Nanobody design against a DUF6883 domain-containing protein

The target is a DUF6883 domain-containing protein from Chromatiaceae, with this sequence: MKIPNYSNAVVEARKVADYLLSLKHPEGESKARFFLGWGFSRRRWQLLASALTKHAEENDYSAAIQGKHGTKYVVVGSISAPKGTTPPIKTIWMVDDEEEYPRLITAYPES

The starting nanobody, numbered sequentially along its chain, is: DVQLQASGGGSVQAGGSLRLSCVASQNLSSDTQMGWYRQVPGSQRERVALIIGDVANYAGSVEGRFTISRDNAKNSIYLQMNNLKPEDSAVYYCRAFLSRPYWGQGTQVTVSS

Folding the sequences together gives this model.
Amino acid sequence: MKIPNYSNAVVEARKVADYLLSLKHPEGESKARFFLGWGFSRRRWQLLASALTKHAEENDYSAAIQGKHGTKYVVVGSISAPKGTTPPIKTIWMVDDEEEYPRLITAYPES
Amino acid sequence: DVQLQASGGGSVQAGGSLRLSCVASQNLSSDTQMGWYRQVPGSQRERVALIIGDVANYAGSVEGRFTISRDNAKNSIYLQMNNLKPEDSAVYYCRAFLSRPYWGQGTQVTVSS
């Protein structure tokens, strides 16, 4: 089962460029080392953003965690990286109770 | 707010081509996520193509046949549809993702066998 409304999933530019691909972000640095190491880049952040939306489209969610303001969905599957590898990653999506579309919270290696 | 105007639909024989256009009423950032969606009566809208900056992705059912493109000078995205099949018949919509999603008006595509 895919996350609800996966075709309308949104990956915010700042989430990718200033967090997942930023070695300067205190909470994102460890994630950035992996994505940059796989050939993604801040200059071409759109490649990671596109790959993350595709990740949610192509894989079933493995967990749904209901919270106070919405549900978080965990999606596990491979991502096609610019260096030609297909590493397994986990993506976390939020669907707020008042919103109908998923938005990316974070992403990192599955193993 | 933003108005999206989709056009270019019509009737075509199987194997034919159509080009859809979607024009925004104001300048959009070149990094605005935009997409094409389609809907047949009784079904949910499905995403056909998505573009983020100049990076495109496609639904598997249309990959290799459809091409999404962006012309930032004209505040427009396009969908070039080649080798059309009867199952591609639908109302096609464009969408922009700014602070919230915006929908365009639909344009009908009809592919006869």

Nothing here has been measured, and all structures and effects on binding are computed predictions.

The first mutant is Q33L+P101V. In the starting design, Q33 of CDR1 hydrogen-bonds to the backbone of target A9, and P101 of CDR3 rests against target Y101. The mutant is predicted to bind far more weakly, so the starting design remains the incumbent. No reliable complex emerges. Leucine cannot make glutamine's side-chain hydrogen bond, and valine frees a backbone that proline restrains, so either change could be responsible.

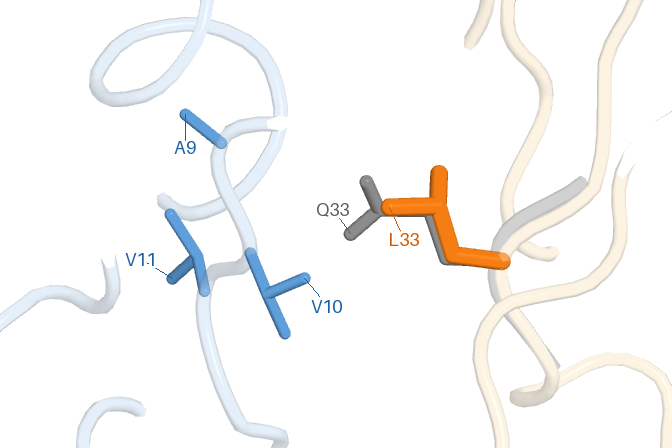
Q33L near target A9, V10 and V11, with the mutant laid onto the earlier pose, the old side chain in gray, the new one in orange and target residues in blue. The close-ups each come from a single predicted structure, whose polar contacts are dashed; only those that persist from model to model count as bonds in the text.

L50N+N57I alters two CDR2 residues: L50 packs against target T53, and N57 hydrogen-bonds to target S50. Predicted affinity falls sharply, and the pair is dropped. The mutant's placement on the target is uncertain. A nonpolar contact turns polar while a polar one turns nonpolar, and the two effects cannot be separated.

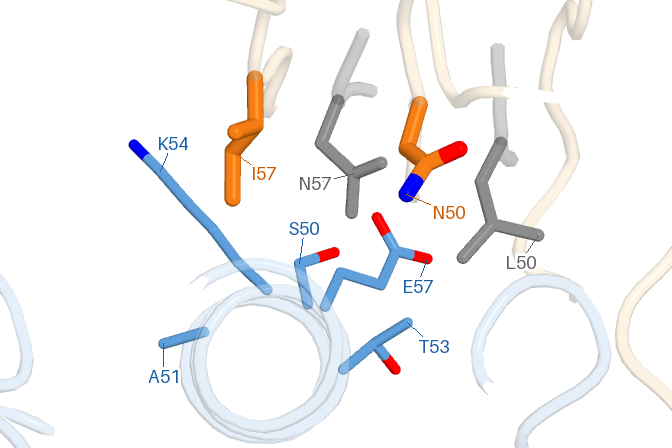
L50N and N57I with target S50, A51, T53, K54 and E57.

N57S shortens the binder side chain that hydrogen-bonds to target S50. It scores below the incumbent. Serine only grazes target S50 and K54, and the nanobody shifts. Framework Y37 trades its hydrogen bonds to target S7 and N8 for one to target E57, and binder Q33 lets go of the target A9 backbone. Serine is probably too short to engage this face of the helix well.

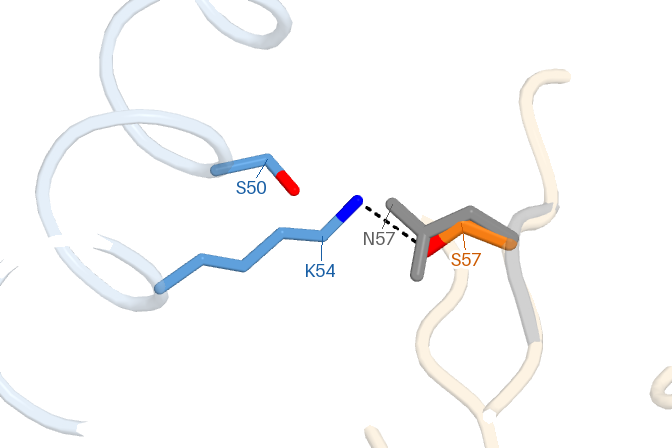
N57S beside target S50 and K54, with the old binder laid onto the new pose.

V55A trims a CDR2 valine that lies against target Q46 and L47. The change is expected to reduce affinity and is not kept. Alanine touches the same residues, and the binder even gains a hydrogen bond from N57 to the target S50 backbone and a salt bridge from E63 to target K54. The contacts alone do not explain the loss, though a lone methyl group may cover the patch less fully.

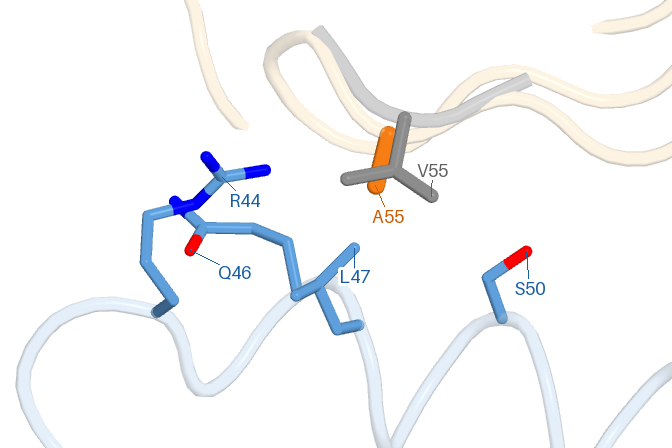
V55A with target R44, Q46, L47 and S50.

In D31Y+V55P, the CDR1 aspartate being replaced packs on target W45 and hydrogen-bonds to target Q46, while the valine covers target Q46 and L47. This mutant is predicted to bind much more weakly, and it has no dependable pose. Tyrosine may be too bulky for the aspartate's place, or proline may distort CDR2.

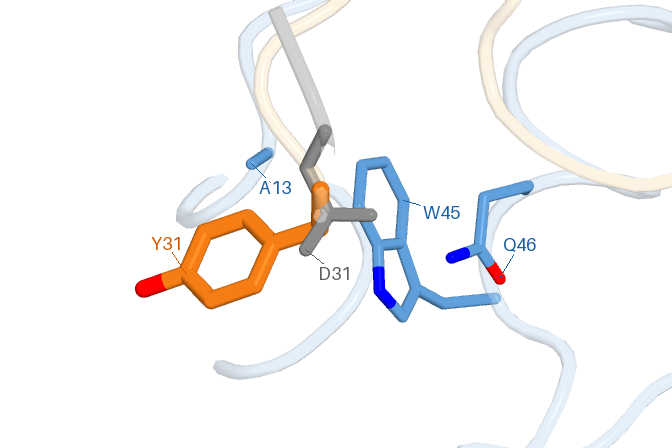
D31Y near target A13, W45 and Q46.

A56T changes a CDR2 alanine that only brushes target S50. Predicted affinity rises, and A56T becomes the incumbent. The threonine itself makes no consistent contact with the target, but the pose moves. Binder Q33 now hydrogen-bonds to target T53 instead of the A9 backbone, and binder Y37 leaves target S7 and N8 to pack on and hydrogen-bond with target E57. Any benefit seems indirect, and the contacts give no clear reason for it.

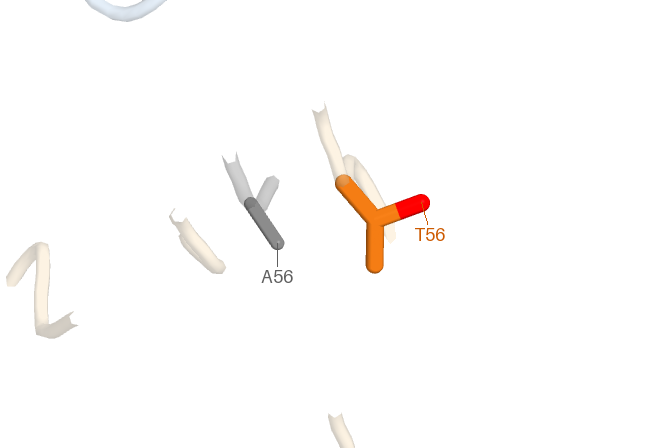
A56T, with no target residue close enough to be drawn.

Next is I52G+L98F+P101T. In the incumbent, I52 of CDR2 packs against target W45 and Q46. In CDR3, L98 skims target V10, and P101 lies on target N8 and Y101. The combination scores far below the incumbent and cannot be placed on the target with confidence. Removing the isoleucine side chain plausibly leaves a gap against the helix, although the CDR3 changes may also contribute.

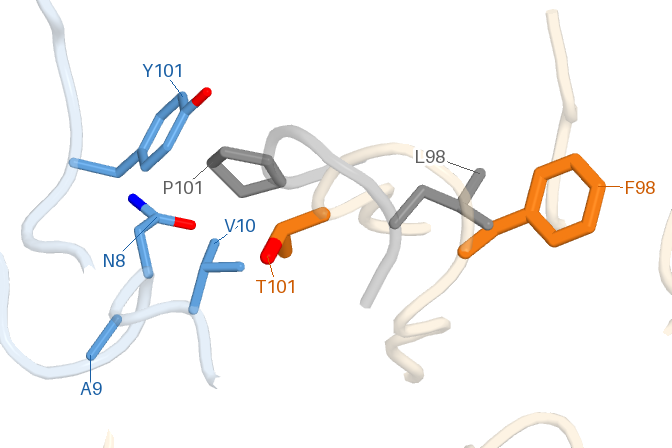
L98F and P101T with target N8, A9, V10 and Y101.

S99Y+R100D changes neighboring CDR3 residues that both meet target Y101, S99 through a backbone hydrogen bond and R100 through packing. The pair is predicted to diminish binding greatly and is set aside. The new tyrosine keeps the backbone bond, and the aspartate hydrogen-bonds to target Y101, but its negative charge lands close to target E99. Repulsion and the loss of arginine's packing are likely costs, though the tyrosine's share is unknown.

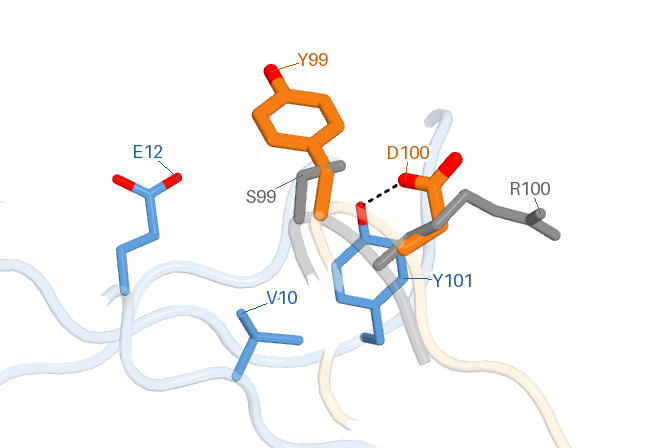
S99Y and R100D with target V10, E12 and Y101.

R95K+P101H also lies in CDR3. R95 packs on target N8 and hydrogen-bonds to the backbone of target S7, N8 and A9, while P101 contacts target N8 and Y101. The mutant is predicted to bind more tightly and takes over as the incumbent, carrying A56T with it. K95 hydrogen-bonds to target N8. H101 preserves the proline's packing and adds a hydrogen bond to the target N8 backbone.

The pose shifts again. Binder Y37 returns from target E57 to the S7 backbone, binder Q33 leaves target T53, and binder I52 and F97 gain packing on target A49 and V10, respectively. Histidine's ability to both pack and hydrogen-bond may suit this loop, but the gain belongs to the pair.

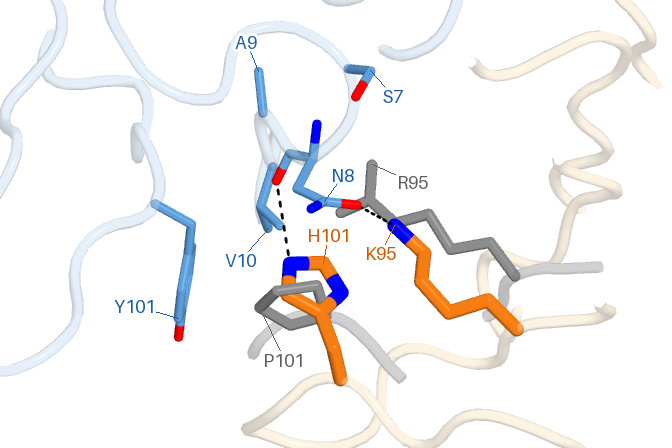
R95K and P101H with target S7, N8, A9, V10 and Y101.

D54S replaces the CDR2 aspartate that forms a salt bridge with target R44. Predicted affinity falls, and the aspartate stays. Serine hardly reaches the arginine and carries no charge, so the lost ion pair is the simplest explanation.

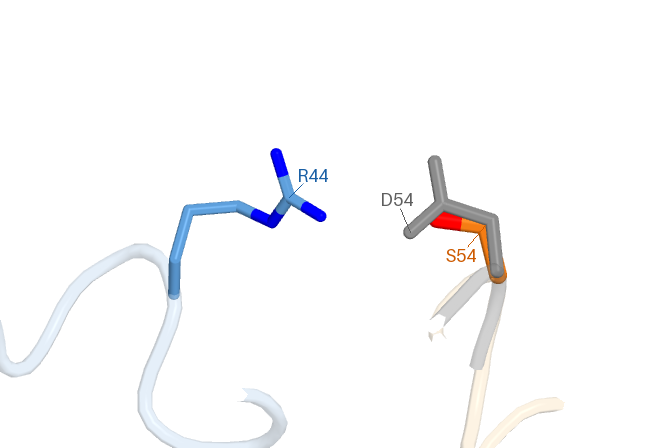
D54S beside target R44.

D54G+V55L changes that same partner of target R44, together with the valine on target Q46 and L47. It is expected to reduce affinity severely, and no trustworthy pose is found. Glycine cannot form the salt bridge, in line with the cost of D54S. Extra loop flexibility or a poorly fitting leucine could account for the larger drop.

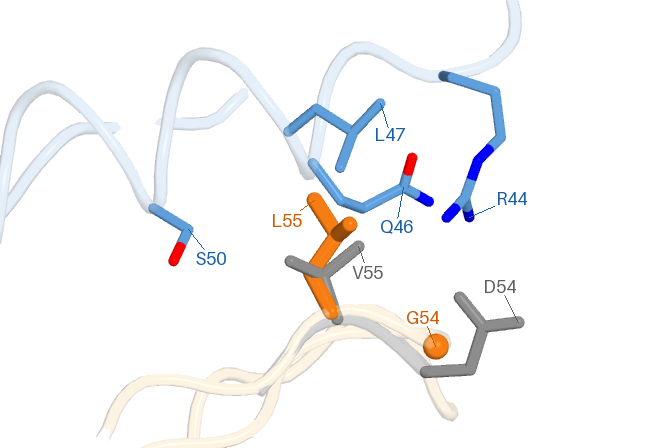
D54G and V55L near target R44, Q46, L47 and S50, with the mutant laid onto the earlier pose.

L50I swaps the binder leucine on target T53 for its isomer. The mutant scores below the incumbent. Isoleucine still packs on T53, and framework R47 gains packing on target E57 and a salt bridge to target E58, but binder F97 loses contact with target Y101. Branching closer to the backbone may alter how the nanobody sits, at the expense of CDR3 packing.

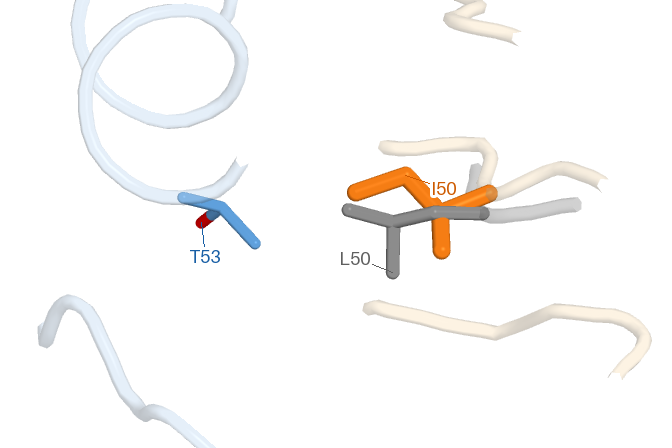
L50I against target T53.

L50E puts an acid in place of the same leucine on target T53. It is predicted to bind far more weakly, so the leucine is retained. Glutamate still touches T53 but brings its charge close to target E57. Binder R47 gains the same contacts as in L50I, and binder F97 again leaves target Y101. This time binder K95 also loses its hydrogen bond to target N8. Repulsion between the acids probably explains why this change costs more than isoleucine does.

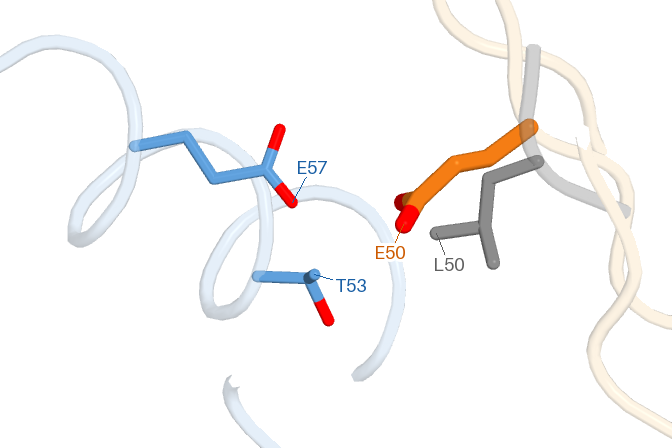
L50E with target T53 and E57.

H101T replaces the CDR3 histidine that packs on target N8 and Y101 and hydrogen-bonds to the N8 backbone. The change is predicted to diminish binding and is discarded. Threonine keeps only the packing on N8. Binder K95 loses its bond to target N8 and binder F97 its contact with target Y101, while binder Y37 and R47 gain contacts with target E57. The histidine ring appears to span N8 and Y101 in a way that the smaller threonine cannot.

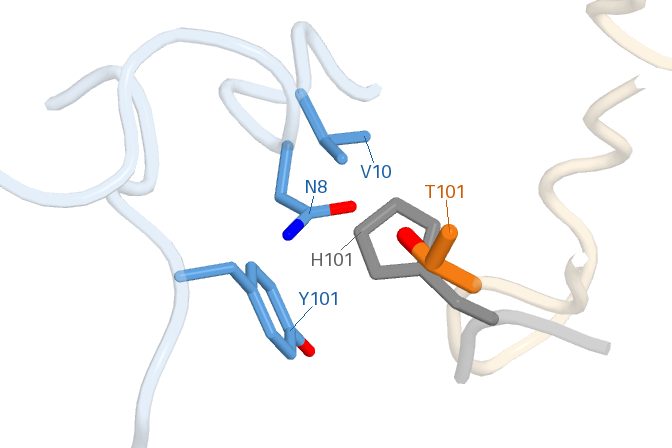
H101T with target N8, V10 and Y101.

T56A+N57L+F97Y restores the original alanine at binder position 56, where threonine lightly touches target S50. It also replaces N57, which hydrogen-bonds to target S50, and F97, which packs on target V10 and Y101. Predicted affinity rises, and this mutant is the new incumbent. A56 has no persistent target contact. L57 gives up the hydrogen bond and lies against target T53 and K54, while binder L50 comes off T53. Y97 keeps the aromatic packing and adds a hydrogen bond to target E12, and binder Q33 finds the backbone of target V11.

Leucine plausibly suits the threonine methyl group and the lysine's hydrocarbon stem, and tyrosine adds a polar contact without sacrificing the ring. No single change can be credited, but threonine at 56 is evidently dispensable in this combination.

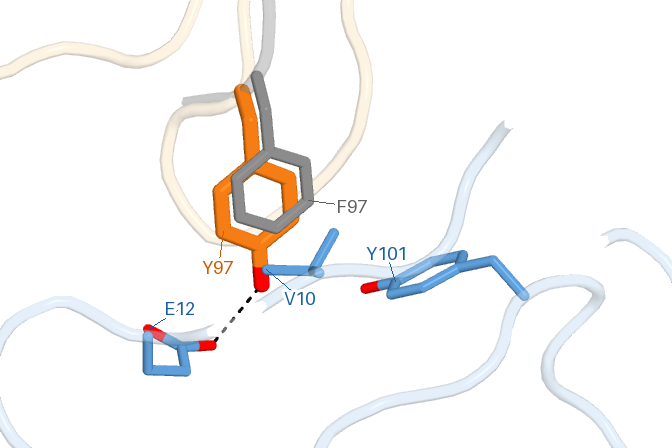
F97Y with target V10, E12 and Y101.

H101D substitutes aspartate for the binder histidine that lies on target N8 and Y101 and bonds to the N8 backbone. It scores far below the incumbent, with no well-defined complex. Like threonine, aspartate lacks the ring. It also cannot donate a side-chain hydrogen bond, and its charge may be unwelcome near the target's acidic residues around Y101.

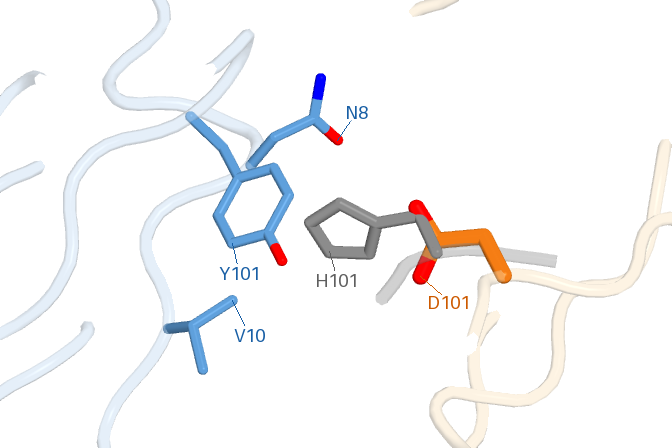
H101D near target N8, V10 and Y101.

I52P+G53S+V55I falls entirely within CDR2. I52 packs across target W45, Q46, A49 and S50, G53 just grazes target Q46, and V55 sits on target Q46 and L47. Predicted affinity falls steeply, and the incumbent stands. The mutant has no convincing pose. Proline would cover less of the helix, and both it and the loss of glycine could reshape the loop, but the individual effects are unresolved.

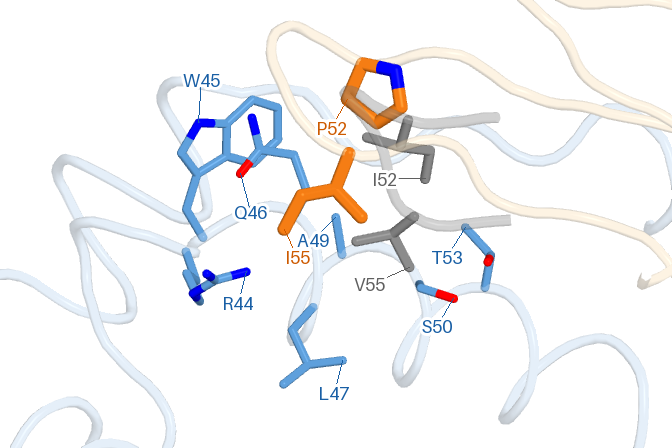
I52P and V55I with target R44, W45, Q46, L47, A49, S50 and T53.

The best design overall is the one reached with T56A+N57L+F97Y. It differs from the start by N57L+R95K+F97Y+P101H, has a confidently modelled interface and is predicted to bind far more tightly. Its sequence is: DVQLQASGGGSVQAGGSLRLSCVASQNLSSDTQMGWYRQVPGSQRERVALIIGDVALYAGSVEGRFTISRDNAKNSIYLQMNNLKPEDSAVYYCKAYLSRHYWGQGTQVTVSS

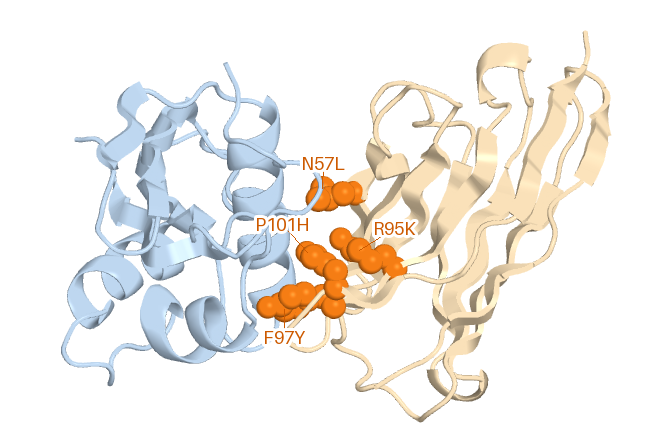
The final complex, with the target in pale blue, the binder in pale orange and the side chains that differ from the start as orange spheres.

The predictions favor a binder that covers both the target helix from W45 to E57 and the neighboring loop residues S7 to E12 and Y101. Along the helix, they favor aliphatic side chains in CDR2: I52 across target W45, Q46, A49 and S50, V55 on target Q46 and L47, and L57 on target T53 and K54. Leucine is also the preferred residue among those tried at binder position 50. Charged groups flank this packing, with binder D54 paired to target R44, binder R47 paired to target E57, and binder D31 meeting target W45 and Q46.

On the loop side, the predictions favor hydrogen-bonding side chains and rings. Binder Y37, R47, K95 and H101 bond to target S7 or N8, and binder Q33 to the target V11 backbone. Binder Y97 and H101 both pack on target Y101, with Y97 also covering target V10 and bonding to target E12. Support is most direct for binder L50, D54, V55 and H101, where single replacements lower predicted affinity, while L57, K95 and Y97 are supported only in combination.

The predictions argue against acids at binder positions 50 and 101, and probably at 100, and against shrinking the side chains at 55, 57 or 101 or removing the charge at 54. Every mutant that brings proline or glycine into CDR2 also fares badly, though always alongside other changes.